Reshaping a three-helix minibinder for a Devosia response regulator

The target was a response regulatory domain-containing protein from an unclassified Devosia: MASKRVFLLERDGVEAGAVASLIEQCGHQVVGVAHGLEDAVKLRPEALDFALLERDLGDGTDATPIAELLSAAGVGFAFIIRSGDRADPALFPGAAFLRKPLTAAAVGALLDTPETAPPERWPEQEGEANRQEEIDLIKSKLQQTAMRAGPLPRASGEAD

The starting binder had 64 residues: MLSPEERERYFREAFRYFRAAVEKARRSGSKREFEDIFRAAAQLAKLFGRAFLKRLLRRYREEQ

Here is the predicted structure of the unmutated complex.
């Protein structure tokens, strides 16, 4: 099958339906829809060929955290931007942009383009395993997010 | 240089924190917390490769 399995991140439900219809008109499949970052935990990178990501998700957030996940998983993507927004290449080097209002021609041109493997942002499998300080720092950031400097049991209070 | 055993230990710890962070972010509704979570996960994948990230997300889905 020549169709791509496409993930769509679009915060507005009515707009998401319209974009999904365009993708399907172009002969591709929408296999997942999210409306915000919280829905992205459902992401199945192993089941995707491409993603379309609305860049501005509102409330000062954007789609770059999801773009980083997709890049790390080797999934290609493009950002969707509003008519008046600037396409900033430095936002995520190498990413394509689609400007609203989307057309079947623009969506088709993007999705029908044969792609070699997406650019490798970092070493697959062979991360710099001897960078113990980096690993510990990243785990500390994740732990901090989980705990929010919260009430970890102190050594003396572990038996709680 | 991490041995296979050390890589597995780091995966188990990372998944534990990832799961807890997502659960907390869902309770709080914090978009900033989700940003932090996903950026941290992508950075771990930079160090451990694509399979690490795919495994992390798959395991989270399987526990839902």
């Amino acid at each position: 099958m020549a169709s791509k399995r496409v993930f769509l991140l679009e915060r507005d439900g009515v707009e998401a339906g319209a974009v999904a219809s365009l993708i399907e008109q172009c002969g591709h499949q929408v296999v997942g829809v999210a409306h915000g970052l919280e829905d992205a935990v459902k992401l199945r990178p192993e089941a995707l060929d491409f993603a379309l990501l609305e860049r501005d998700l509102g409330d000062g957030t954007d789609a770059t955290p999801i773009a980083e996940l997709l890049s790390a998983a080797g999934v290609g993507f493009a950002f969707i931007i509003r008519s008046g927004d600037r396409a900033d290449p430095a936002l995520f080097p190498g990413a394509a942009f689609l400007r609203k209002p989307l057309t079947a021609a623009a969506v088709g041109a993007l999705l029908d383009t044969p792609e070699t493997a997406p650019p490798e942002r970092w070493p697959e499998q062979e991360g710099e395993a001897n960078r113990q300080e980096e690993i510990d720092l990243i785990k500390s950031k994740l732990q901090q997010t989980a705990m929010r400097a919260g009430p970890l049991p102190r050594a003396s209070g572990e038996a709680d | 240089m991490l041995s296979p055993e050390e890589r597995e230990r780091y995966f188990r710890e990372a998944f534990r924190y990832f799961r807890a962070a997502v659960e907390k972010a869902r309770r709080s509704g914090s978009k900033r917390e989700f940003e932090d979570i996903f950026r941290a996960a992508a950075q771990l994948a930079k160090l451990f490769g694509r399979a690490f990230l795919k495994r992390l997300l798959r395991r989270y889905r399987e526990e839902q």

The site combined two mostly helical patches on the target, one around Leu37, Val41, Pro65 and Leu69, the other along Ile135, Ile138 and Leu142. The binder's third helix met the former, its first helix mainly the latter, and its second helix both. All structures and binding effects here were computed rather than measured. Each design was built on and compared with the best so far, called the reference.

The first design was Y17S/L44N/L47H/L53I. Binder Tyr17 had touched target Leu142 and Gln143, the leucines at 44 and 47 shared target Ile138, and binder Leu53 met target Leu69 and Ala73. Applied to the reference, the substitutions were predicted to disfavor binding. Ser17 only grazed the target and His47 kept just target Ile135, suggesting a cost from thinner hydrophobic packing.

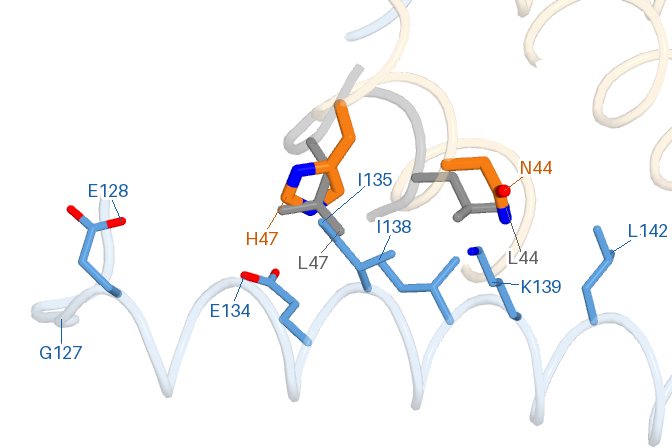
L47H and L44N near target Ile135 and Ile138, with old side chains gray, new ones orange and target residues blue. Here and below, any dashes link polar atoms that lie close in one sampled model; some don't hold up in repeat predictions, and the text doesn't count them.

A45L enlarged a second-helix alanine that had brushed target Ala72. The variant showed greatly reduced predicted binding. No reliable bound arrangement emerged, perhaps because leucine needed more room than this position offered.

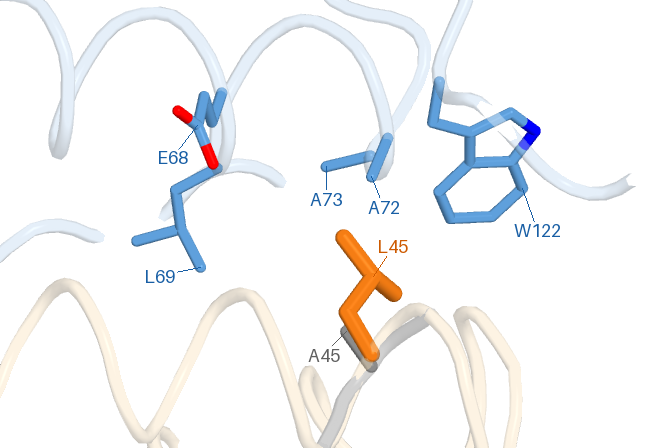
A45L near target Leu69, Ala72 and Ala73.

Y17Q/A20D/K24Q/K31R changed the binder's Tyr17 again, along with Ala20 and Lys24, both beside target Ala146, and Lys31, which lay against target Asp59 and Thr61. Modelled affinity fell. Gln17 retained target Leu142 but not Gln143, while the new residues at 24 and 31 hydrogen-bonded to the target backbone. Losing the aromatic ring may have outweighed those bonds.

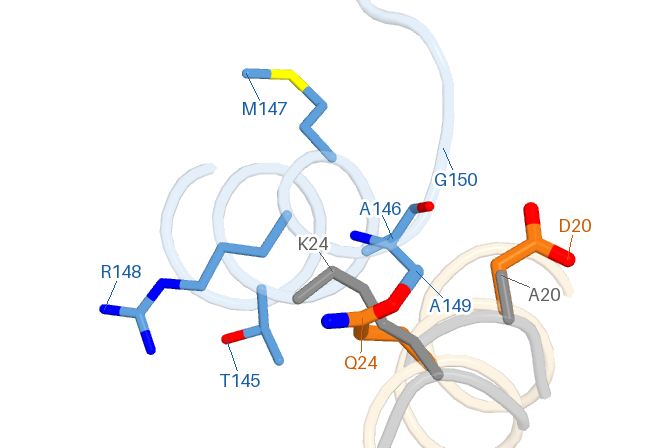
K24Q and A20D near target Ala146, Arg148 and Ala149.

F34D replaced a second-helix ring resting on target Leu37 and Glu38. The substitution was predicted to strongly disfavor binding. The binder could not be placed with confidence. Aspartate probably sacrificed hydrophobic contact while bringing a negative charge close to the target's glutamate.

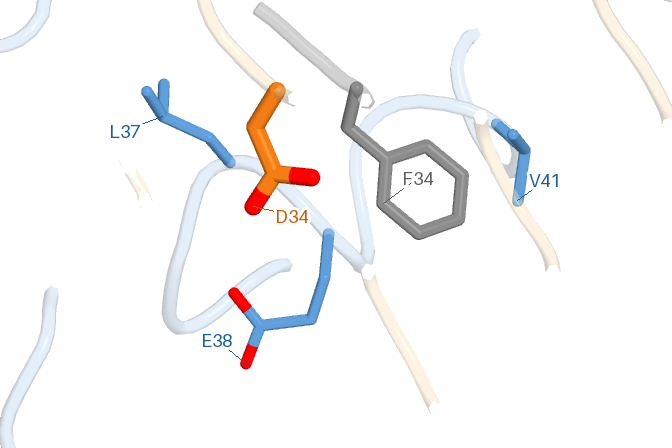
F34D near target Leu37, Glu38 and Val41.

Next came F18I/R39Q/A45M/L53K. Binder Phe18 had no steady partner, Arg39 hydrogen-bonded to target Thr64 and formed a salt bridge with target Glu68, and positions 45 and 53 faced the target helix carrying Ala72. This variant showed much weaker computed binding. The complex was too uncertain to read, though another bulky residue at 45 was a plausible contributor.

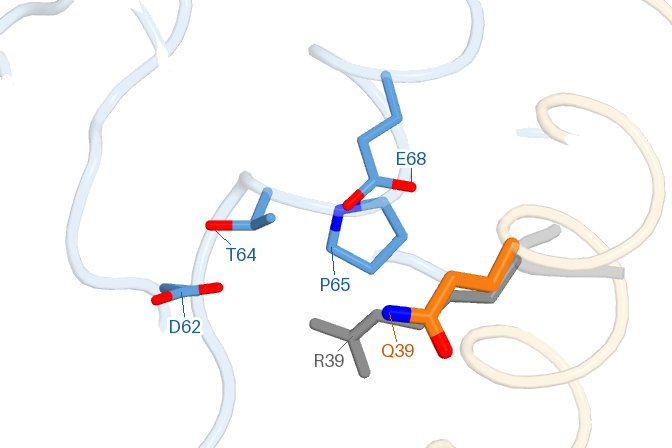
R39Q near target Thr64, Pro65 and Glu68.

E35A/R39Y/L44A/Y60F altered that same arginine, plus residues touching target Pro65 (position 35), Ile138 (44) and Val41 (60). Predicted affinity was about unchanged, and the reference stayed. Binder Tyr39 lay against the arginine's former partners, and binder Lys31 gained a salt bridge to target Glu38, possibly offsetting the lost polar bonds.

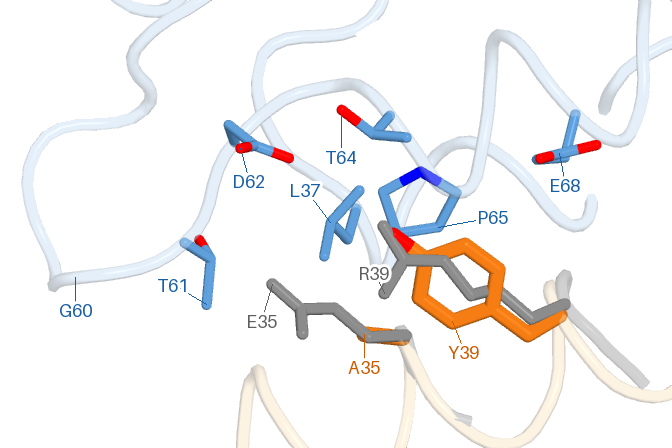
R39Y and E35A near target Thr61, Pro65 and Glu68.

R50M removed the charge from a third-helix residue contacting target Ala73, Gly74 and Glu124. In the predictions, it heavily disfavored binding. Methionine reached only target Ala73. A positive charge may matter here, given the nearby glutamate, although no salt bridge had been seen.

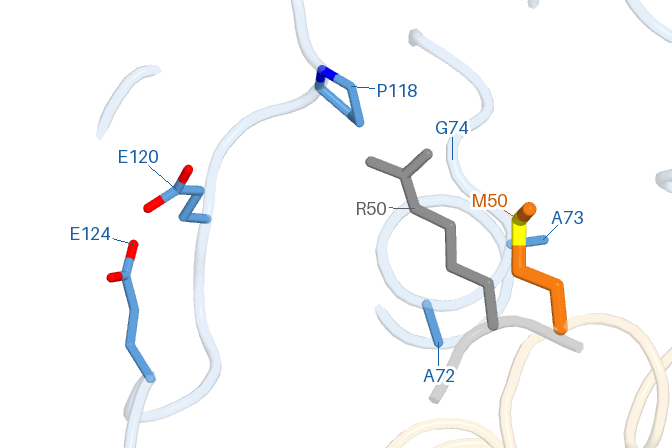
R50M near target Ala73, Gly74 and Glu124.

L47I reshaped a second-helix leucine nestled against target Glu134, Ile135 and Ile138. The variant showed improved predicted binding and became the reference. Isoleucine traded target Ile138 for Arg131, to which its backbone also hydrogen-bonded. Branching closer to the backbone may have fitted this spot better while keeping it hydrophobic.

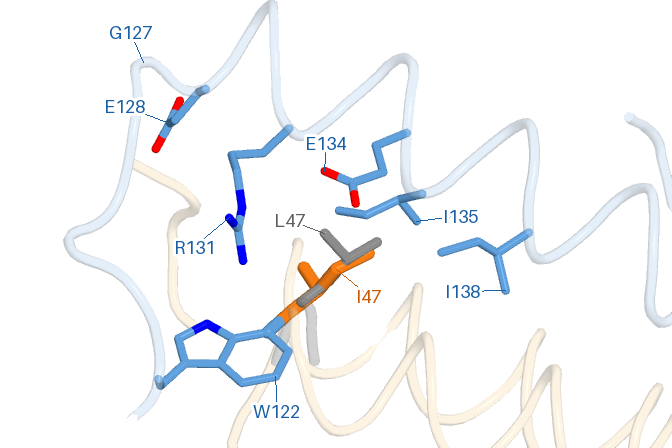
L47I near target Arg131, Glu134 and Ile135.

With Ile47 carried forward, Y17K replaced the ring lying on target Leu142 and Gln143. Computed affinity dropped. Lysine scarcely reached target Leu142, the binder shifted, and its Glu13 lost a salt bridge to target Lys139. The tyrosine probably helped seat the first helix, consistent with both earlier replacements.

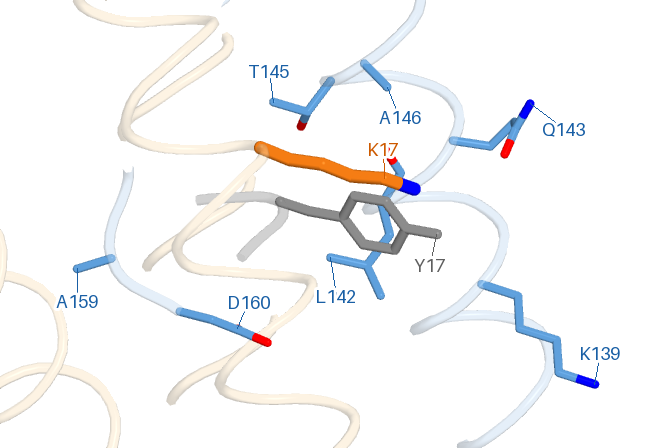
Y17K near target Lys139, Leu142 and Gln143.

In M1Q/A14W/E35Q/K46S, the original residues had met target Glu128, Leu142 (lightly), Pro65 and Trp122, respectively. Together the substitutions were predicted to sharply disfavor binding. Binder Trp14 gained packing against target Ile138, Lys139 and Leu142, but positions 1 and 46 lost their partners, and binder Tyr10 left target Ile135 and Lys139. Those losses may have dominated.

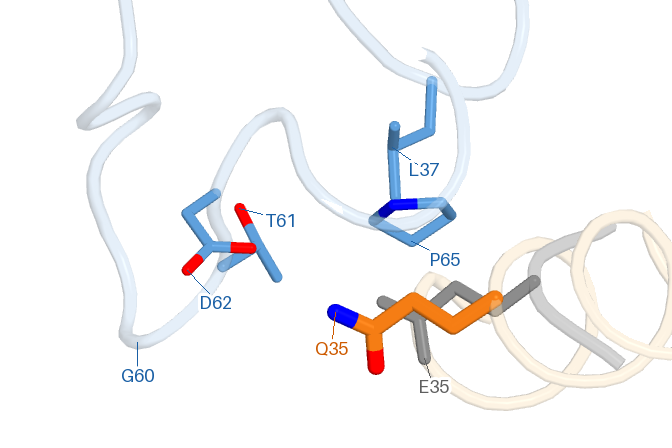
E35Q near target Leu37 and Pro65.

F18M/K24W/E33I/R50N changed the binder's noncontacting Phe18, its Lys24 and Glu33, both hydrogen-bonded to the target backbone, and its Arg50, beside target Ala73 and Gly74. The variant showed far poorer modelled binding. Both hydrogen bonds vanished, and Asn50 kept only target Ala73. Neutralizing position 50 was again a suspect, though not isolated here.

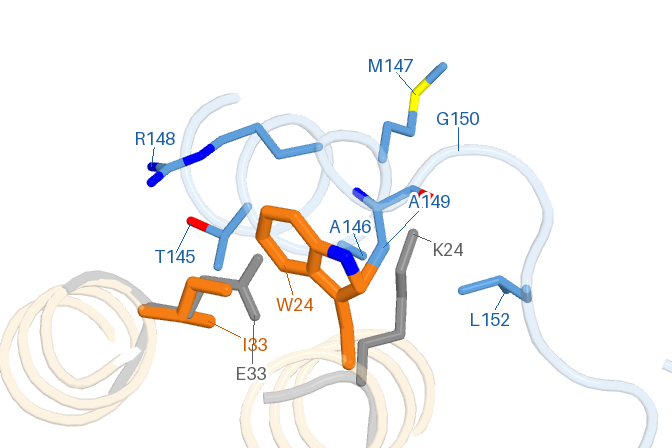
K24W and E33I near target Thr145, Arg148 and Ala149.

E13D/A40E/A42K/F48W involved the salt bridge to target Lys139, an alanine on target Leu142, another on target Glu68 and Leu69, and a ring on target Ile135. Predicted affinity fell steeply. No dependable complex formed in the model, possibly because long, charged side chains could not fit where the alanines had sat.

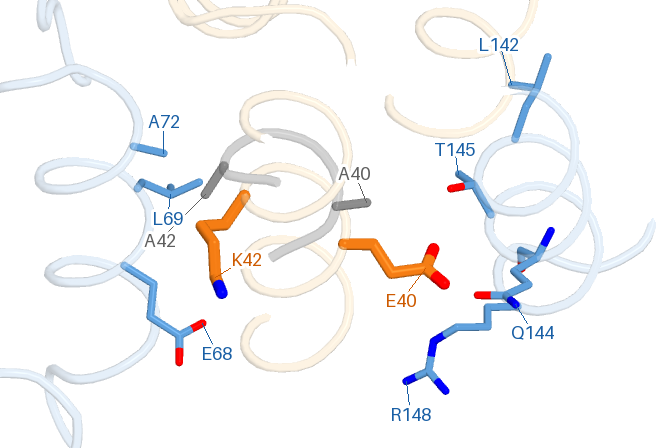
A42K and A40E near target Glu68, Leu69 and Leu142.

S3A/R16A/E33G/E35P replaced two residues without steady contacts and two second-helix glutamates, one on target Thr145 and the other on target Leu37 and Pro65. The combination strongly disfavored binding in the calculations. Gly33 hardly met the target and Pro35 retained only target Leu37. Glycine and proline both tend to destabilize helices, a likely problem here.

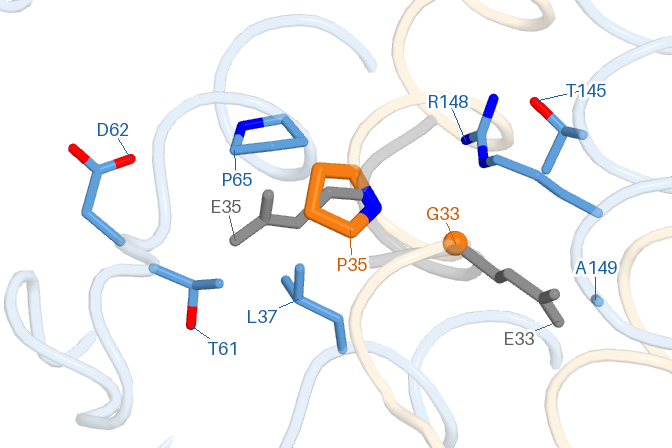
E35P and E33G near target Leu37, Pro65 and Thr145.

R27D reversed the charge of a first-helix residue with no lasting target contact. The variant showed reduced predicted binding. Aspartate found no partner either, but binder Asp36 lost its salt bridge to target Arg148, and binder Ile47 its hydrogen bond, suggesting an indirect effect.

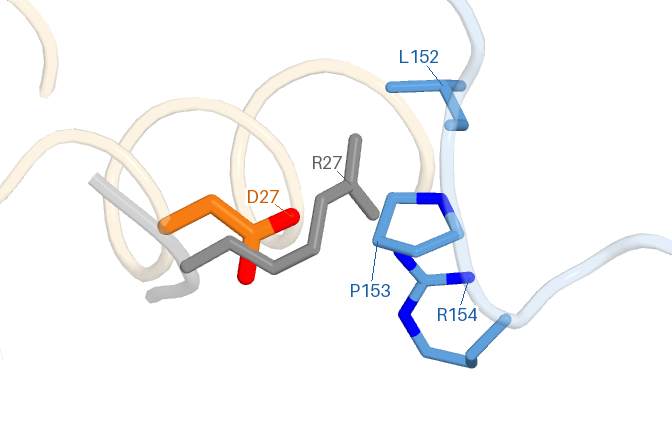
R27D with target Leu152, Pro153 and Arg154.

S3A alone changed a serine in the binder's opening loop, which at that position made no steady contact. Expected affinity was essentially unchanged, and the substitution was not kept. Alanine also stayed unengaged. The hydrogen bond from binder Ile47 to target Arg131 disappeared without evident cost, so it was probably dispensable.

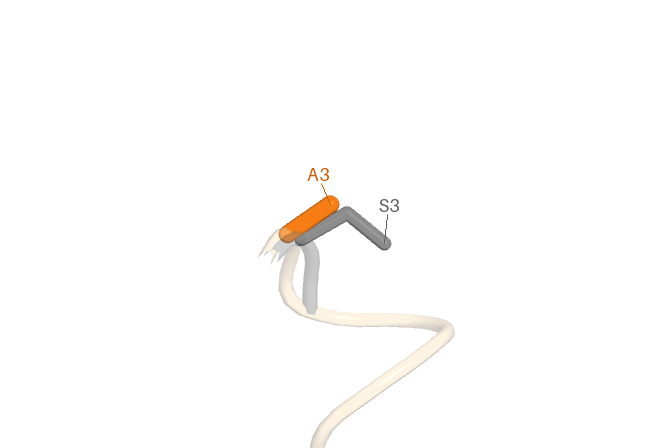
S3A, with no target residue close enough to draw.

E35P alone replaced the glutamate against target Leu37 and Pro65. Applied to the reference, it was predicted to disfavor binding. Proline kept both contacts, but binder Lys31 left target Thr61 and binder Arg39 lost its bond to target Thr64. A distorted helix could explain why the neighbors suffered.

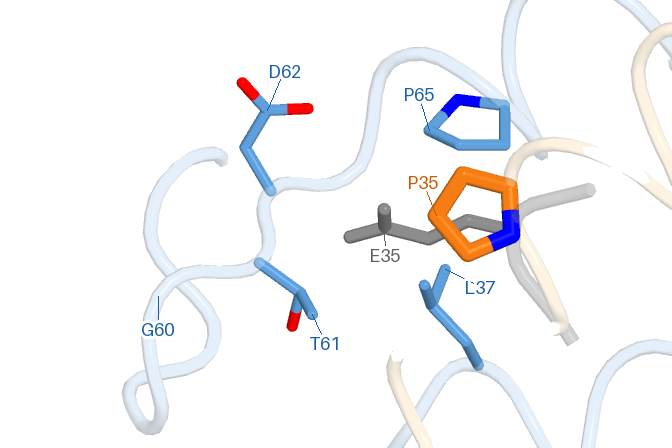
E35P near target Leu37, Thr61 and Pro65.

R32L swapped out a second-helix arginine that had no consistent target partner. The variant showed weaker computed binding. Leucine had none either, and the bridge between binder Asp36 and target Arg148 was lost. Direct contacts did not explain this result.

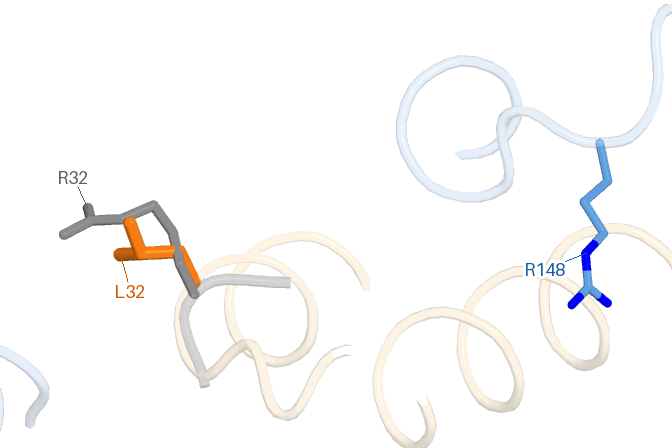
R32L with target Arg148.

In A14F/F38L/Q43R/R50K, the old alanine had grazed target Leu142, and the phenylalanine had covered target Leu37, Ala40, Val41, Pro65 and Leu69. The glutamine had touched target Ile138, and the arginine target Ala73 and Gly74. Predicted affinity improved, making this the reference. Binder Phe14 spread across target Ile135, Ile138, Lys139 and Leu142, and binder Arg43 added a salt bridge to target Glu134. The smaller Leu38 gave up target Val41 and Leu69, while binder Lys50 stayed positive but touched only target Ala73. The added packing and charge pairing plausibly outweighed the losses, but none of the four was tested alone.

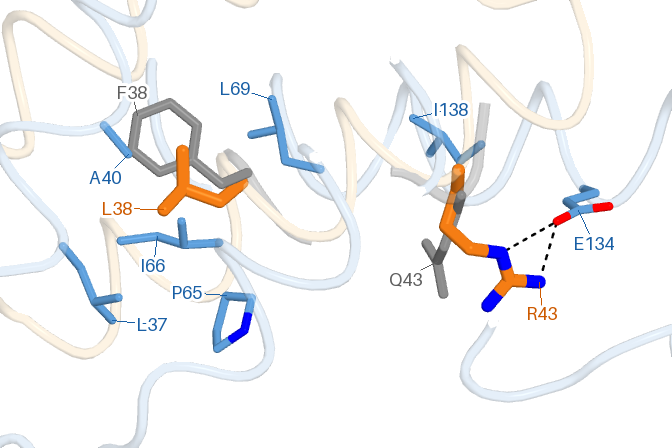
F38L and Q43R near target Leu37, Pro65, Glu134 and Ile138.

The best design overall carried A14F/F38L/Q43R/L47I/R50K and had a confidently predicted interface: MLSPEERERYFREFFRYFRAAVEKARRSGSKREFEDILRAAARLAKIFGKAFLKRLLRRYREEQ

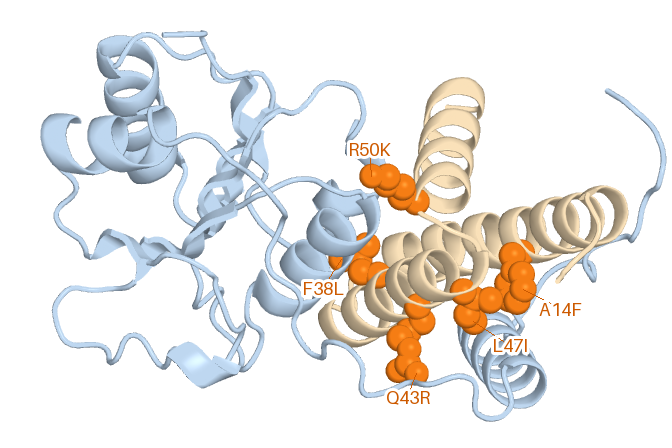
The final complex, with the target pale blue, the binder pale orange and side chains changed from the start as orange spheres.

For this target, the predictions favored hydrophobic cover on both patches. On the binder, that meant Phe34 and a nonpolar residue at 38 against target Leu37, Tyr17 against target Leu142, and Ile47 against target Ile135. Binder Phe14 and Arg43, the latter paired with target Glu134, were favored only as part of a group. Position 50 appeared to need a positive charge, and the binder's arginines at 27 and 32 were worth keeping despite lacking steady contacts. The predictions argued against bulk at 45, aspartate at 34, losing the ring at 17, proline at 35 and, less certainly, large charged residues at 40 and 42.